Mutating a minibinder against streptococcal GbpB/SagA

The target is the Streptococcus secreted antigen GbpB/SagA (PcsB), a peptidoglycan hydrolase, possibly a single domain of it: MLLNFKLFSQKDTPWAGDWWGDAASWGANAARDGFRTGTTPEVGAIISWNDGALGHVAYVTAVNEEGQIQVLEANYRGQQWVDNFRDWFNPMDTIGEITYIYNN

The starting binder has 90 residues: DEEERRRVRVDFDAVIDQAERQLERSKAPEGEEVPVRLNLNLRVGPNQTINVTPLARIRRKKKKLSRAEIRKKISPTVLLAAVEVLPALQ

Backbone model:
């Protein structure tokens, strides 16, 4: 399955995500552009935290029955790589209103 | 090393420098988005690097963006690039 969020490497065509502005705005802007969004975590979704400022996004790689997720994320605590920094964590432990952007 | 399998290393300072130079050279008016081409060298393994050149768009502000602001504005593009190139996710 291919990720619906990208076509960046072959063209100067923006990804859908590139039109969505700051991370905090990705949820609302994805919905505007016809992506399914919601509050239920799902593997393969982008999670967006809208903290009222620039926000944060991550890519969901795992979900469990306790409401925890695993993600890949960039710039977590200023780190110089993309990684699964938090292992299992409650997504509500990060400040911001949560929106999931589904990969369909 | 198992920790290395999921890590994609990116020199964020170099990426921020690229974005800064393009923002400074841009003639776009305040409020318009500046297309910023990021040359990313994504280190996906000990001896494996993948080069990609995604296009990010950064809205021009009246005041100069700080490096911290630029880091946060480019990080979503870096995330999606890394996700695309990781073999375990493809």
């Amino acid at each position: 399955m291919l990720l619906n969020f990208k076509l960046f490497s072959q063209k100067d065509t923006p990804w859908a995500g590139d039109w969505w502005g700051d991370a905090a705005s990705w949820g609302a802007n994805a919905a505007r552009d016809g992506f399914r969004t919601g509050t239920t975590p799902e593997v393969g979704a982008i999670i967006s935290w809208n903290d009222g400022a620039l926000g944060h996004v991550a890519y969901v790689t795992a979900v469990n029955e306790e409401g925890q997720i695993q993600v890949l994320e960039a710039n977590y605590r200023g780190q110089q790589w993309v990684d699964n920094f938090r292992d299992w964590f409650n997504p509500m432990d990060t400040i911001g209103e949560i929106t999931y952007i589904y990969n369909n | 090393d198992e920790e290395e399998r999921r890590r994609v290393r990116v020199d964020f300072d170099a990426v921020i420098d690229q974005a800064e130079r393009q923002l400074e050279r841009s003639k776009a008016p305040e409020g318009e988005e500046v297309p910023v081409r990021l040359n990313l060298n994504l280190r996906v393994g000990p001896n494996q690097t993948i080069n990609v050149t995604p296009l990010a768009r950064i809205r021009r502000k009246k005041k100069k963006l700080s490096r911290a602001e630029i880091r946060k504005k480019i990080s979503p593009t870096v995330l999606l690039a890394a996700v695309e190139v990781l073999p375990a996710l493809q």

The site combines a largely nonpolar patch (target Ala23, Trp26, Val57, Ala58 and Tyr59) with loops bearing Trp15, Asp18, Asp22, Leu54 and the stretch from Asn75 to Asp83. The binder lays its second helix across the patch, while its N-terminal loop forms backbone hydrogen bonds with target Gln80 and Val82.

All structures and binding effects here are computed estimates that only experiments could confirm. Every mutation is in the binder, and each mutant is compared with its parent, the best design so far.

Mutant 1. Changing phenylalanine 12 to leucine and proline 54 to isoleucine sends predicted binding downward. Leu12, in the first helix, still touches target Gln80 but loses its backbone hydrogen bond to it. Loop residue Ile54 meets target Leu3 and Phe5, the binder shifts, and its Val10 also loses a backbone bond to Gln80. The new nonpolar contacts apparently fail to compensate, and the parent stays.

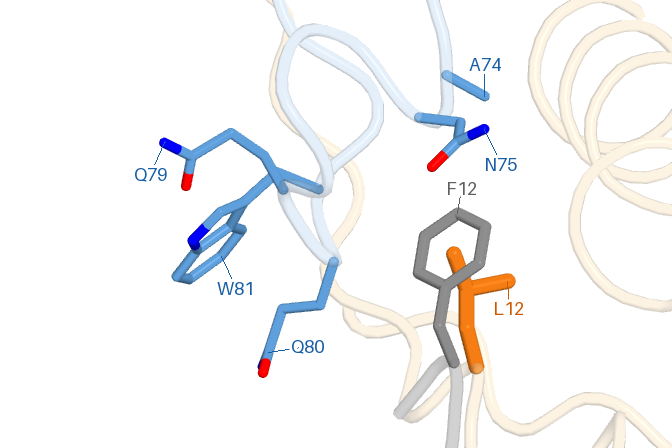
Phenylalanine 12 to leucine near target Gln80 and Trp81, with the old side chain gray, the new one orange and target residues blue. The close-ups each come from a single predicted structure, whose polar contacts are dashed; the description keeps to bonds found in a majority of the models.

Mutant 2. It would seem that leucine 55 to histidine with threonine 77 to histidine leaves predicted affinity about where it was. Strand position 55 only grazes target Asp18 either way. On the second helix, His77 adds contact with Asp18, but binder Arg71 loses its hydrogen bond to target Asn75. Gains and losses may cancel, and neither mutation is kept.

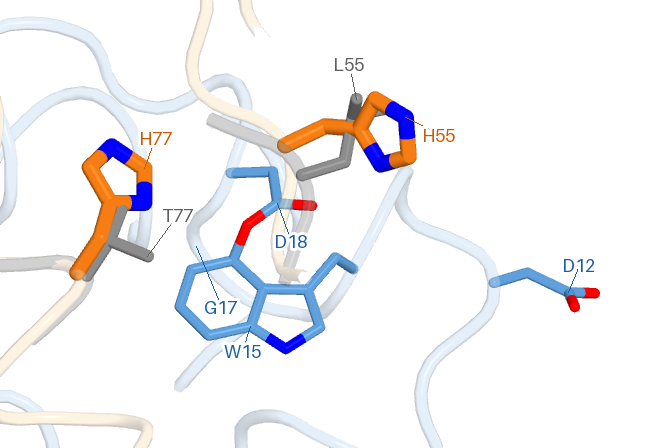
Leucine 55 to histidine and threonine 77 to histidine, with target Trp15 and Asp18.

Mutant 3. The expected effect of lysine 73 to arginine with valine 78 to arginine is much weaker binding. In the parent's second helix, Lys73 forms a salt bridge with target Asp22 and touches Leu54, while Val78 brushes target Val82. The mutant cannot be placed reliably on the target, so contacts cannot explain the loss. Both mutations are dropped.

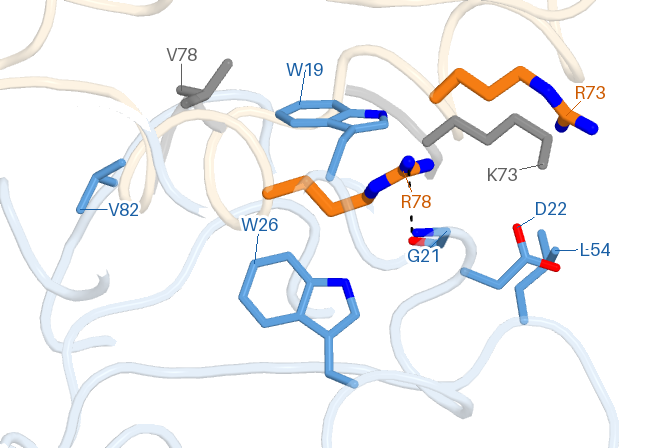
Lysine 73 to arginine and valine 78 to arginine, with target Asp22, Leu54 and Val82.

Mutant 4. The binder bearing leucine 80 to methionine and glutamate 84 to arginine is predicted to outperform the parent. Both sit on the second helix. Leu80 touched target Trp26, and the longer, flexible Met80 also reaches Phe8, Trp15 and Ile46. Arg84 keeps the glutamate's contact with target Trp15 and adds Phe8. Methionine and arginine both suit aromatic neighbors, so either could be responsible. This mutant becomes the parent.

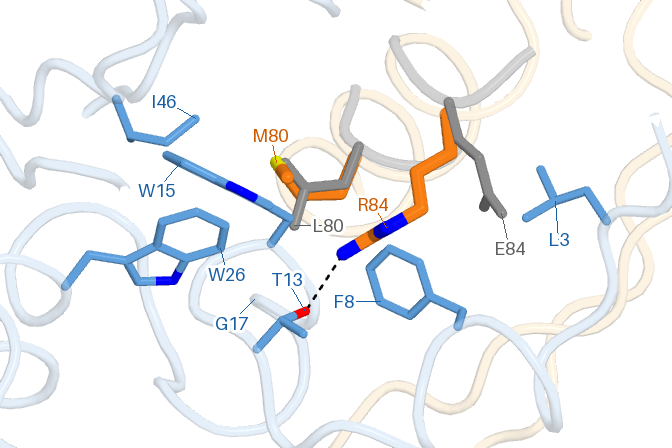
Leucine 80 to methionine and glutamate 84 to arginine, with target Phe8, Trp15, Trp26 and Ile46.

Mutant 5. With leucine 79 to isoleucine and leucine 86 to isoleucine in place, modelled binding falls sharply. Leu79 rests against target Val57, Ala58, Leu72 and Glu73, whereas Ile79 gives up Ala58 and Leu72 and picks up Ala74. Position 86 skims target Leu72 before and after. Isoleucine branches close to the backbone, which may spoil the fit at 79 or strain the helix at either position. The parent stays.

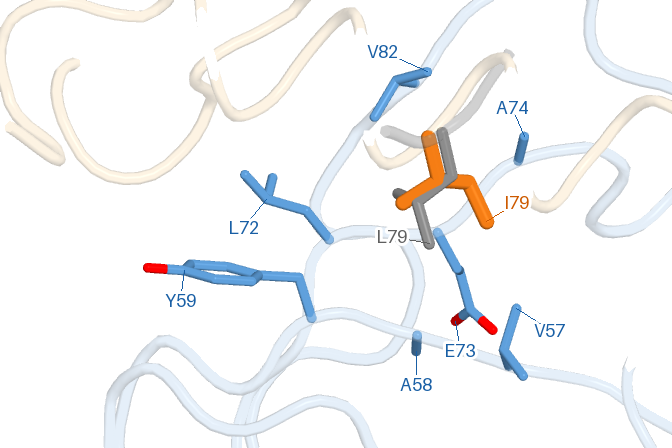
Leucine 79 to isoleucine among target Val57, Ala58, Leu72, Glu73 and Ala74.

Mutant 6. For lysine 73 to alanine, the predicted direction of binding is downward. Alanine loses both the salt bridge to target Asp22 and the contact with Leu54, and the binder shifts. This single mutation suggests that lysine's charged tip, its long nonpolar stem or both are useful here, so lysine remains.

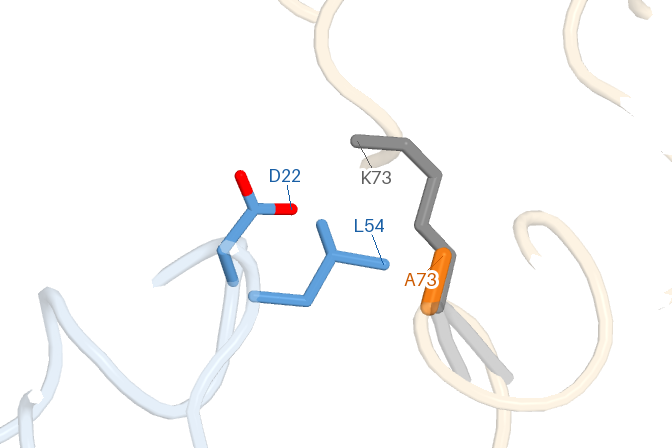
Lysine 73 to alanine, with target Asp22 and Leu54.

Mutant 7. Proline 87 to leucine appears to leave computed affinity higher. The proline had no lasting target contact, and leucine only brushes target Tyr59, which explains little. Proline cannot donate a backbone hydrogen bond, so replacing it may steady the end of the second helix. Leu87 is carried forward.

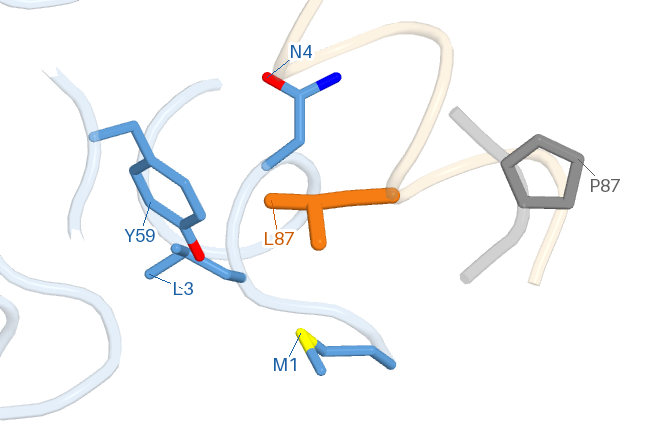
Proline 87 to leucine near target Tyr59, with the old binder laid onto the new pose.

Mutant 8. Alanine 82 to arginine is expected to make binding neither stronger nor weaker. Both side chains touch target Val82 from the second helix. The binder shifts and loses a hydrogen bond that the parent makes between its Asp13 and target Gln80. The larger residue seems tolerated but finds no new partner, and is not kept.

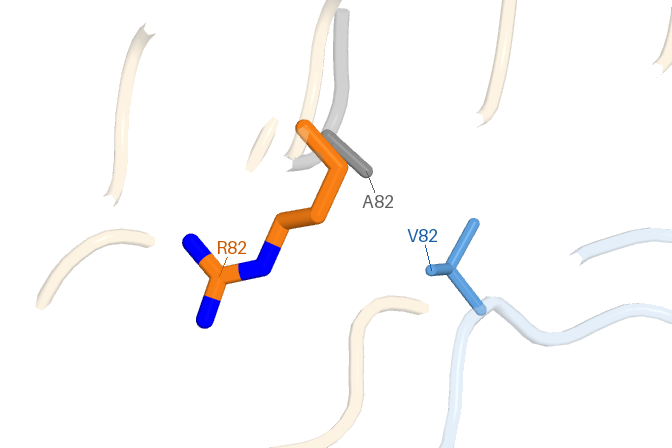
Arginine replacing alanine 82, beside target Val82.

Mutant 9. The binder bearing leucine 55 to lysine performs like the parent in the prediction. A positive charge near target Asp18 looks attractive, but lysine only grazes that residue, as leucine did, and forms no salt bridge. The parent is unchanged.

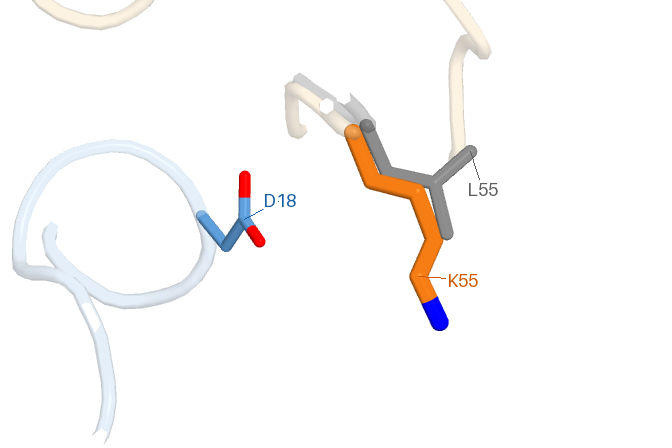
Leucine 55 to lysine near target Asp18.

Mutant 10. With glutamate 69 to serine and leucine 79 to tyrosine in place, predicted binding falls steeply. Ser69, on the second helix, loses a faint contact with target Leu54. Tyr79 leaves leucine's site for target Ala74, Asn75, Gln80, Trp81 and Val82, and hydrogen-bonds to the Gln80 backbone. The binder shifts, and its Val8 and Val10 lose their backbone bonds to the target. The ring is probably too large for the original site, though the serine's share is unknown. Both are discarded.

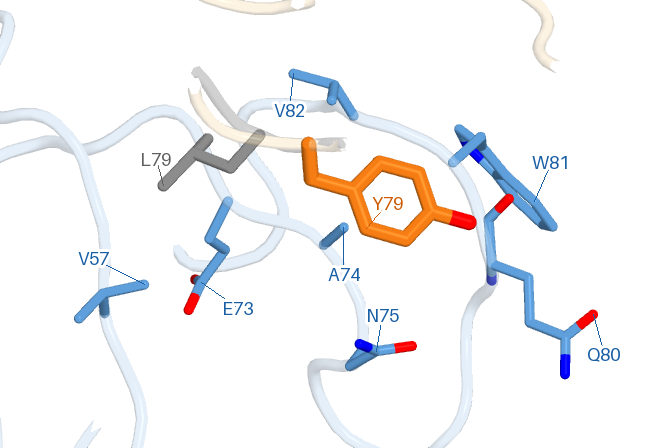
Leucine 79 to tyrosine, with target Val57, Gln80, Trp81 and Val82.

Mutant 11. Glutamate 3 to asparagine with proline 76 to serine moves computed binding downward. Loop position 3 has no stable target contact in either form. Pro76, in the second helix, fits against target Ala23, Trp26 and Val57, but the small, polar serine retains only Trp26. Binder Asp13 also loses its bond to target Gln80. Lost nonpolar contact is the likelier cause, and the parent stays.

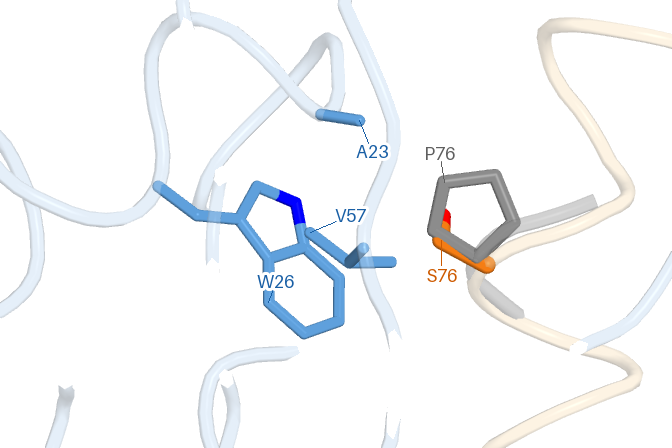
Proline 76 to serine, with target Ala23, Trp26 and Val57.

Mutant 12. It would seem that proline 54 to isoleucine with arginine 71 to glutamine leaves modelled affinity lower. Position 54 trades a glancing contact with target Asp18 for one with Trp15. In this parent, Arg71 reaches from the second helix to hydrogen-bond with target Asn75 and the backbones of Gly78 and Gln79. The shorter glutamine loses the Gln79 bond, and the binder shifts. Either mutation could be at fault, and neither is kept.

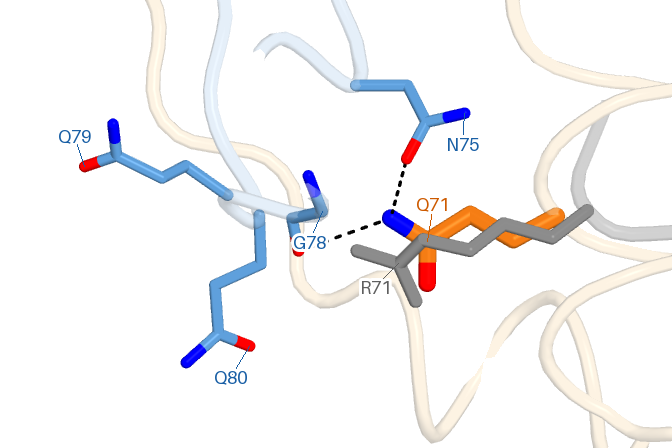
Arginine 71 to glutamine, with target Asn75, Gly78 and Gln79.

Mutant 13. The expected effect of glutamate 3 to isoleucine with leucine 87 to phenylalanine is little change in binding. Position 3 still has no steady partner. Phe87 rests against target Asn4 and Tyr59, a fuller contact than leucine's with no evident benefit. This fits the idea that losing proline matters more here than added bulk. The parent stays.

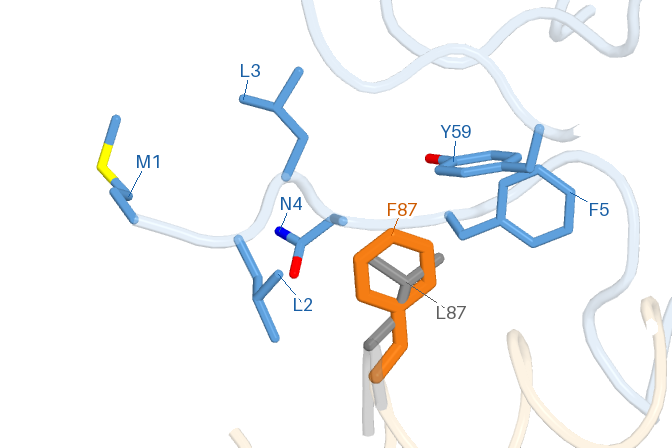
Leucine 87 to phenylalanine, with target Asn4 and Tyr59.

Mutant 14. The binder bearing arginine 71 to histidine is predicted to underperform the parent. Histidine keeps the hydrogen bond to target Asn75 but not those to the Gly78 and Gln79 backbones, and binder Asp13 lets go of target Gln80. With no second mutation involved, arginine's reach and multiple hydrogen-bond donors look important. Arg71 remains.

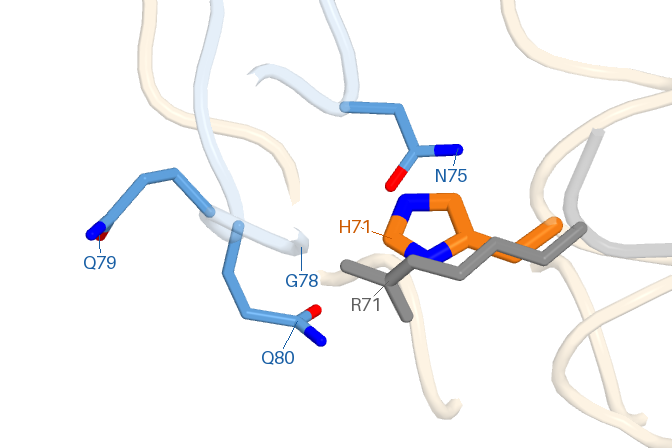
Arginine 71 to histidine, with target Asn75, Gly78 and Gln79.

Mutant 15. With arginine 71 to leucine and valine 83 to alanine in place, computed binding drops a long way. Leu71 touches target Asn75 and Gln80, but its side chain cannot hydrogen-bond. Ala83, on the same helix, still meets target Tyr59. The binder shifts, and its Val10 and Asp13 lose their bonds to target Gln80. The missing polar links probably hurt, and the smaller alanine may add to the loss. Both mutations are dropped.

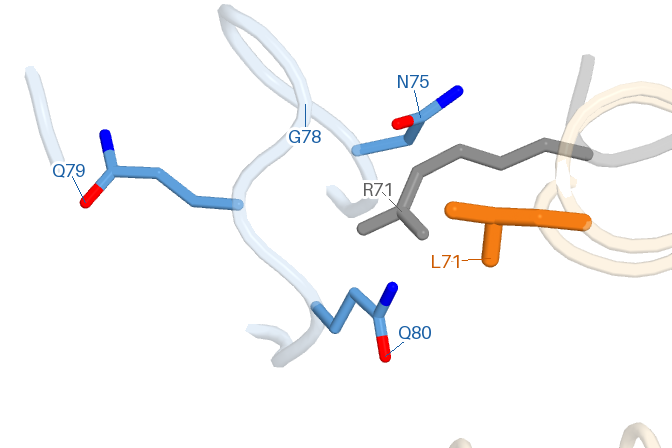
Arginine 71 to leucine, with target Asn75, Gly78, Gln79 and Gln80.

Mutant 16. For leucine 55 to threonine with arginine 57 to proline, the predicted direction of binding is upward. Both lie in the third strand. Thr55 skims target Asp18 as leucine did, while Pro57 touches Asp18 where arginine touched Trp19. These modest changes do not explain the gain, and neither mutation can be credited alone. This mutant becomes the parent.

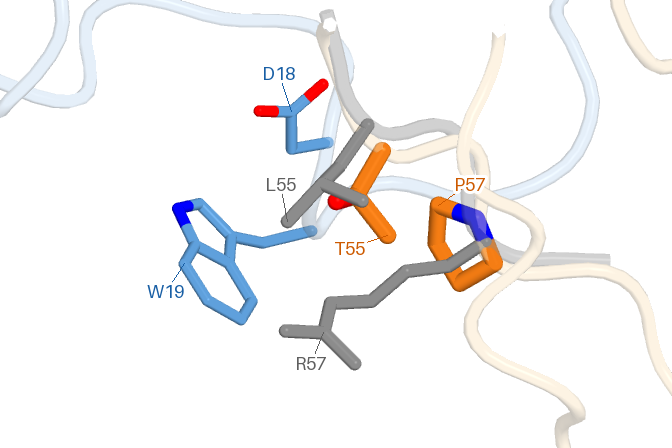
Leucine 55 to threonine and arginine 57 to proline, with target Asp18 and Trp19.

Mutant 17. Proline 57 to arginine with arginine 71 to isoleucine appears to leave predicted affinity lower. The restored Arg57 returns from target Asp18 to Trp19. Ile71 touches target Asn75 but makes none of arginine's hydrogen bonds, and binder Val10 and Phe12 lose their backbone bonds to target Gln80. The result matches the other replacements at 71, so it does not isolate the value of Pro57. The parent stays.

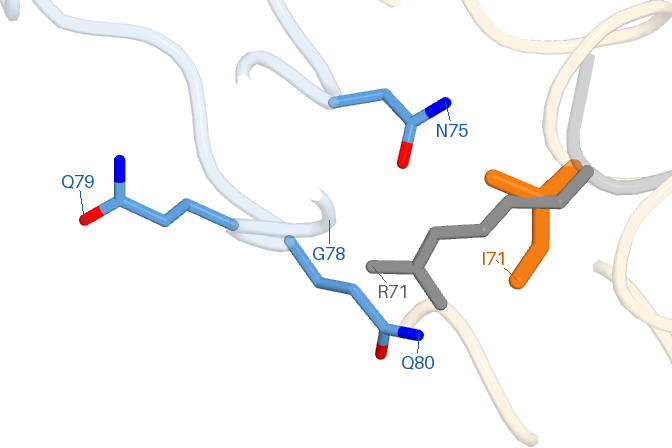
Arginine 71 to isoleucine, with target Asn75, Gly78, Gln79 and Gln80.

The best design is mutant 16, carrying Thr55, Pro57, Met80, Arg84 and Leu87. It is predicted to bind far better than the start, with a confidently modelled interface: DEEERRRVRVDFDAVIDQAERQLERSKAPEGEEVPVRLNLNLRVGPNQTINVTPTAPIRRKKKKLSRAEIRKKISPTVLMAAVRVLLALQ

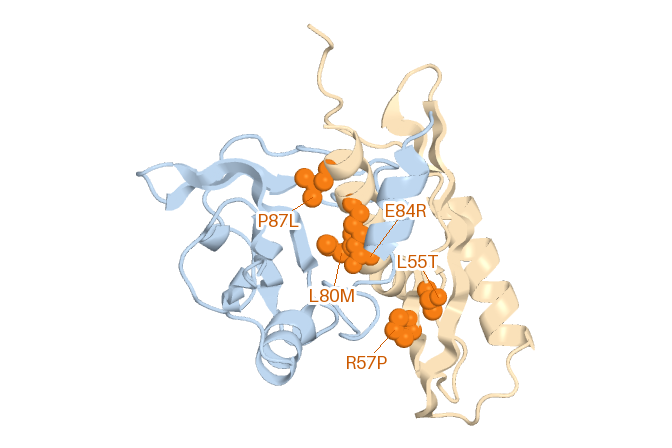
The final complex, with the target pale blue, the binder pale orange and side chains that differ from the start as orange spheres.

The predictions favor a binder whose second helix covers the nonpolar patch with closely fitting side chains: Pro76 against target Ala23, Trp26 and Val57, Leu79 against Val57 and Ala58, Met80 against Trp26 and Ile46, and Val83 against Tyr59. Long, basic residues flank them, with binder Arg71 bonding to the target's Asn75 loop and Lys73 pairing with Asp22. The binder's N-terminal segment adds backbone bonds to target Gln80 and Val82, and a salt bridge from Arg7 to target Asp83.

The predictions also favor leucine over proline at binder position 87, and Thr55 with Pro57 as a pair. Arg84 arrives with Met80 but is not among the main final contacts, so its own value is uncertain. Positions 3, 55 and 82 appear tolerant. The changes to avoid are shortening 71 or 73 and, on the evidence of paired mutations, arginine at both 73 and 78, serine at 76, isoleucine or tyrosine at 79, and isoleucine at 54.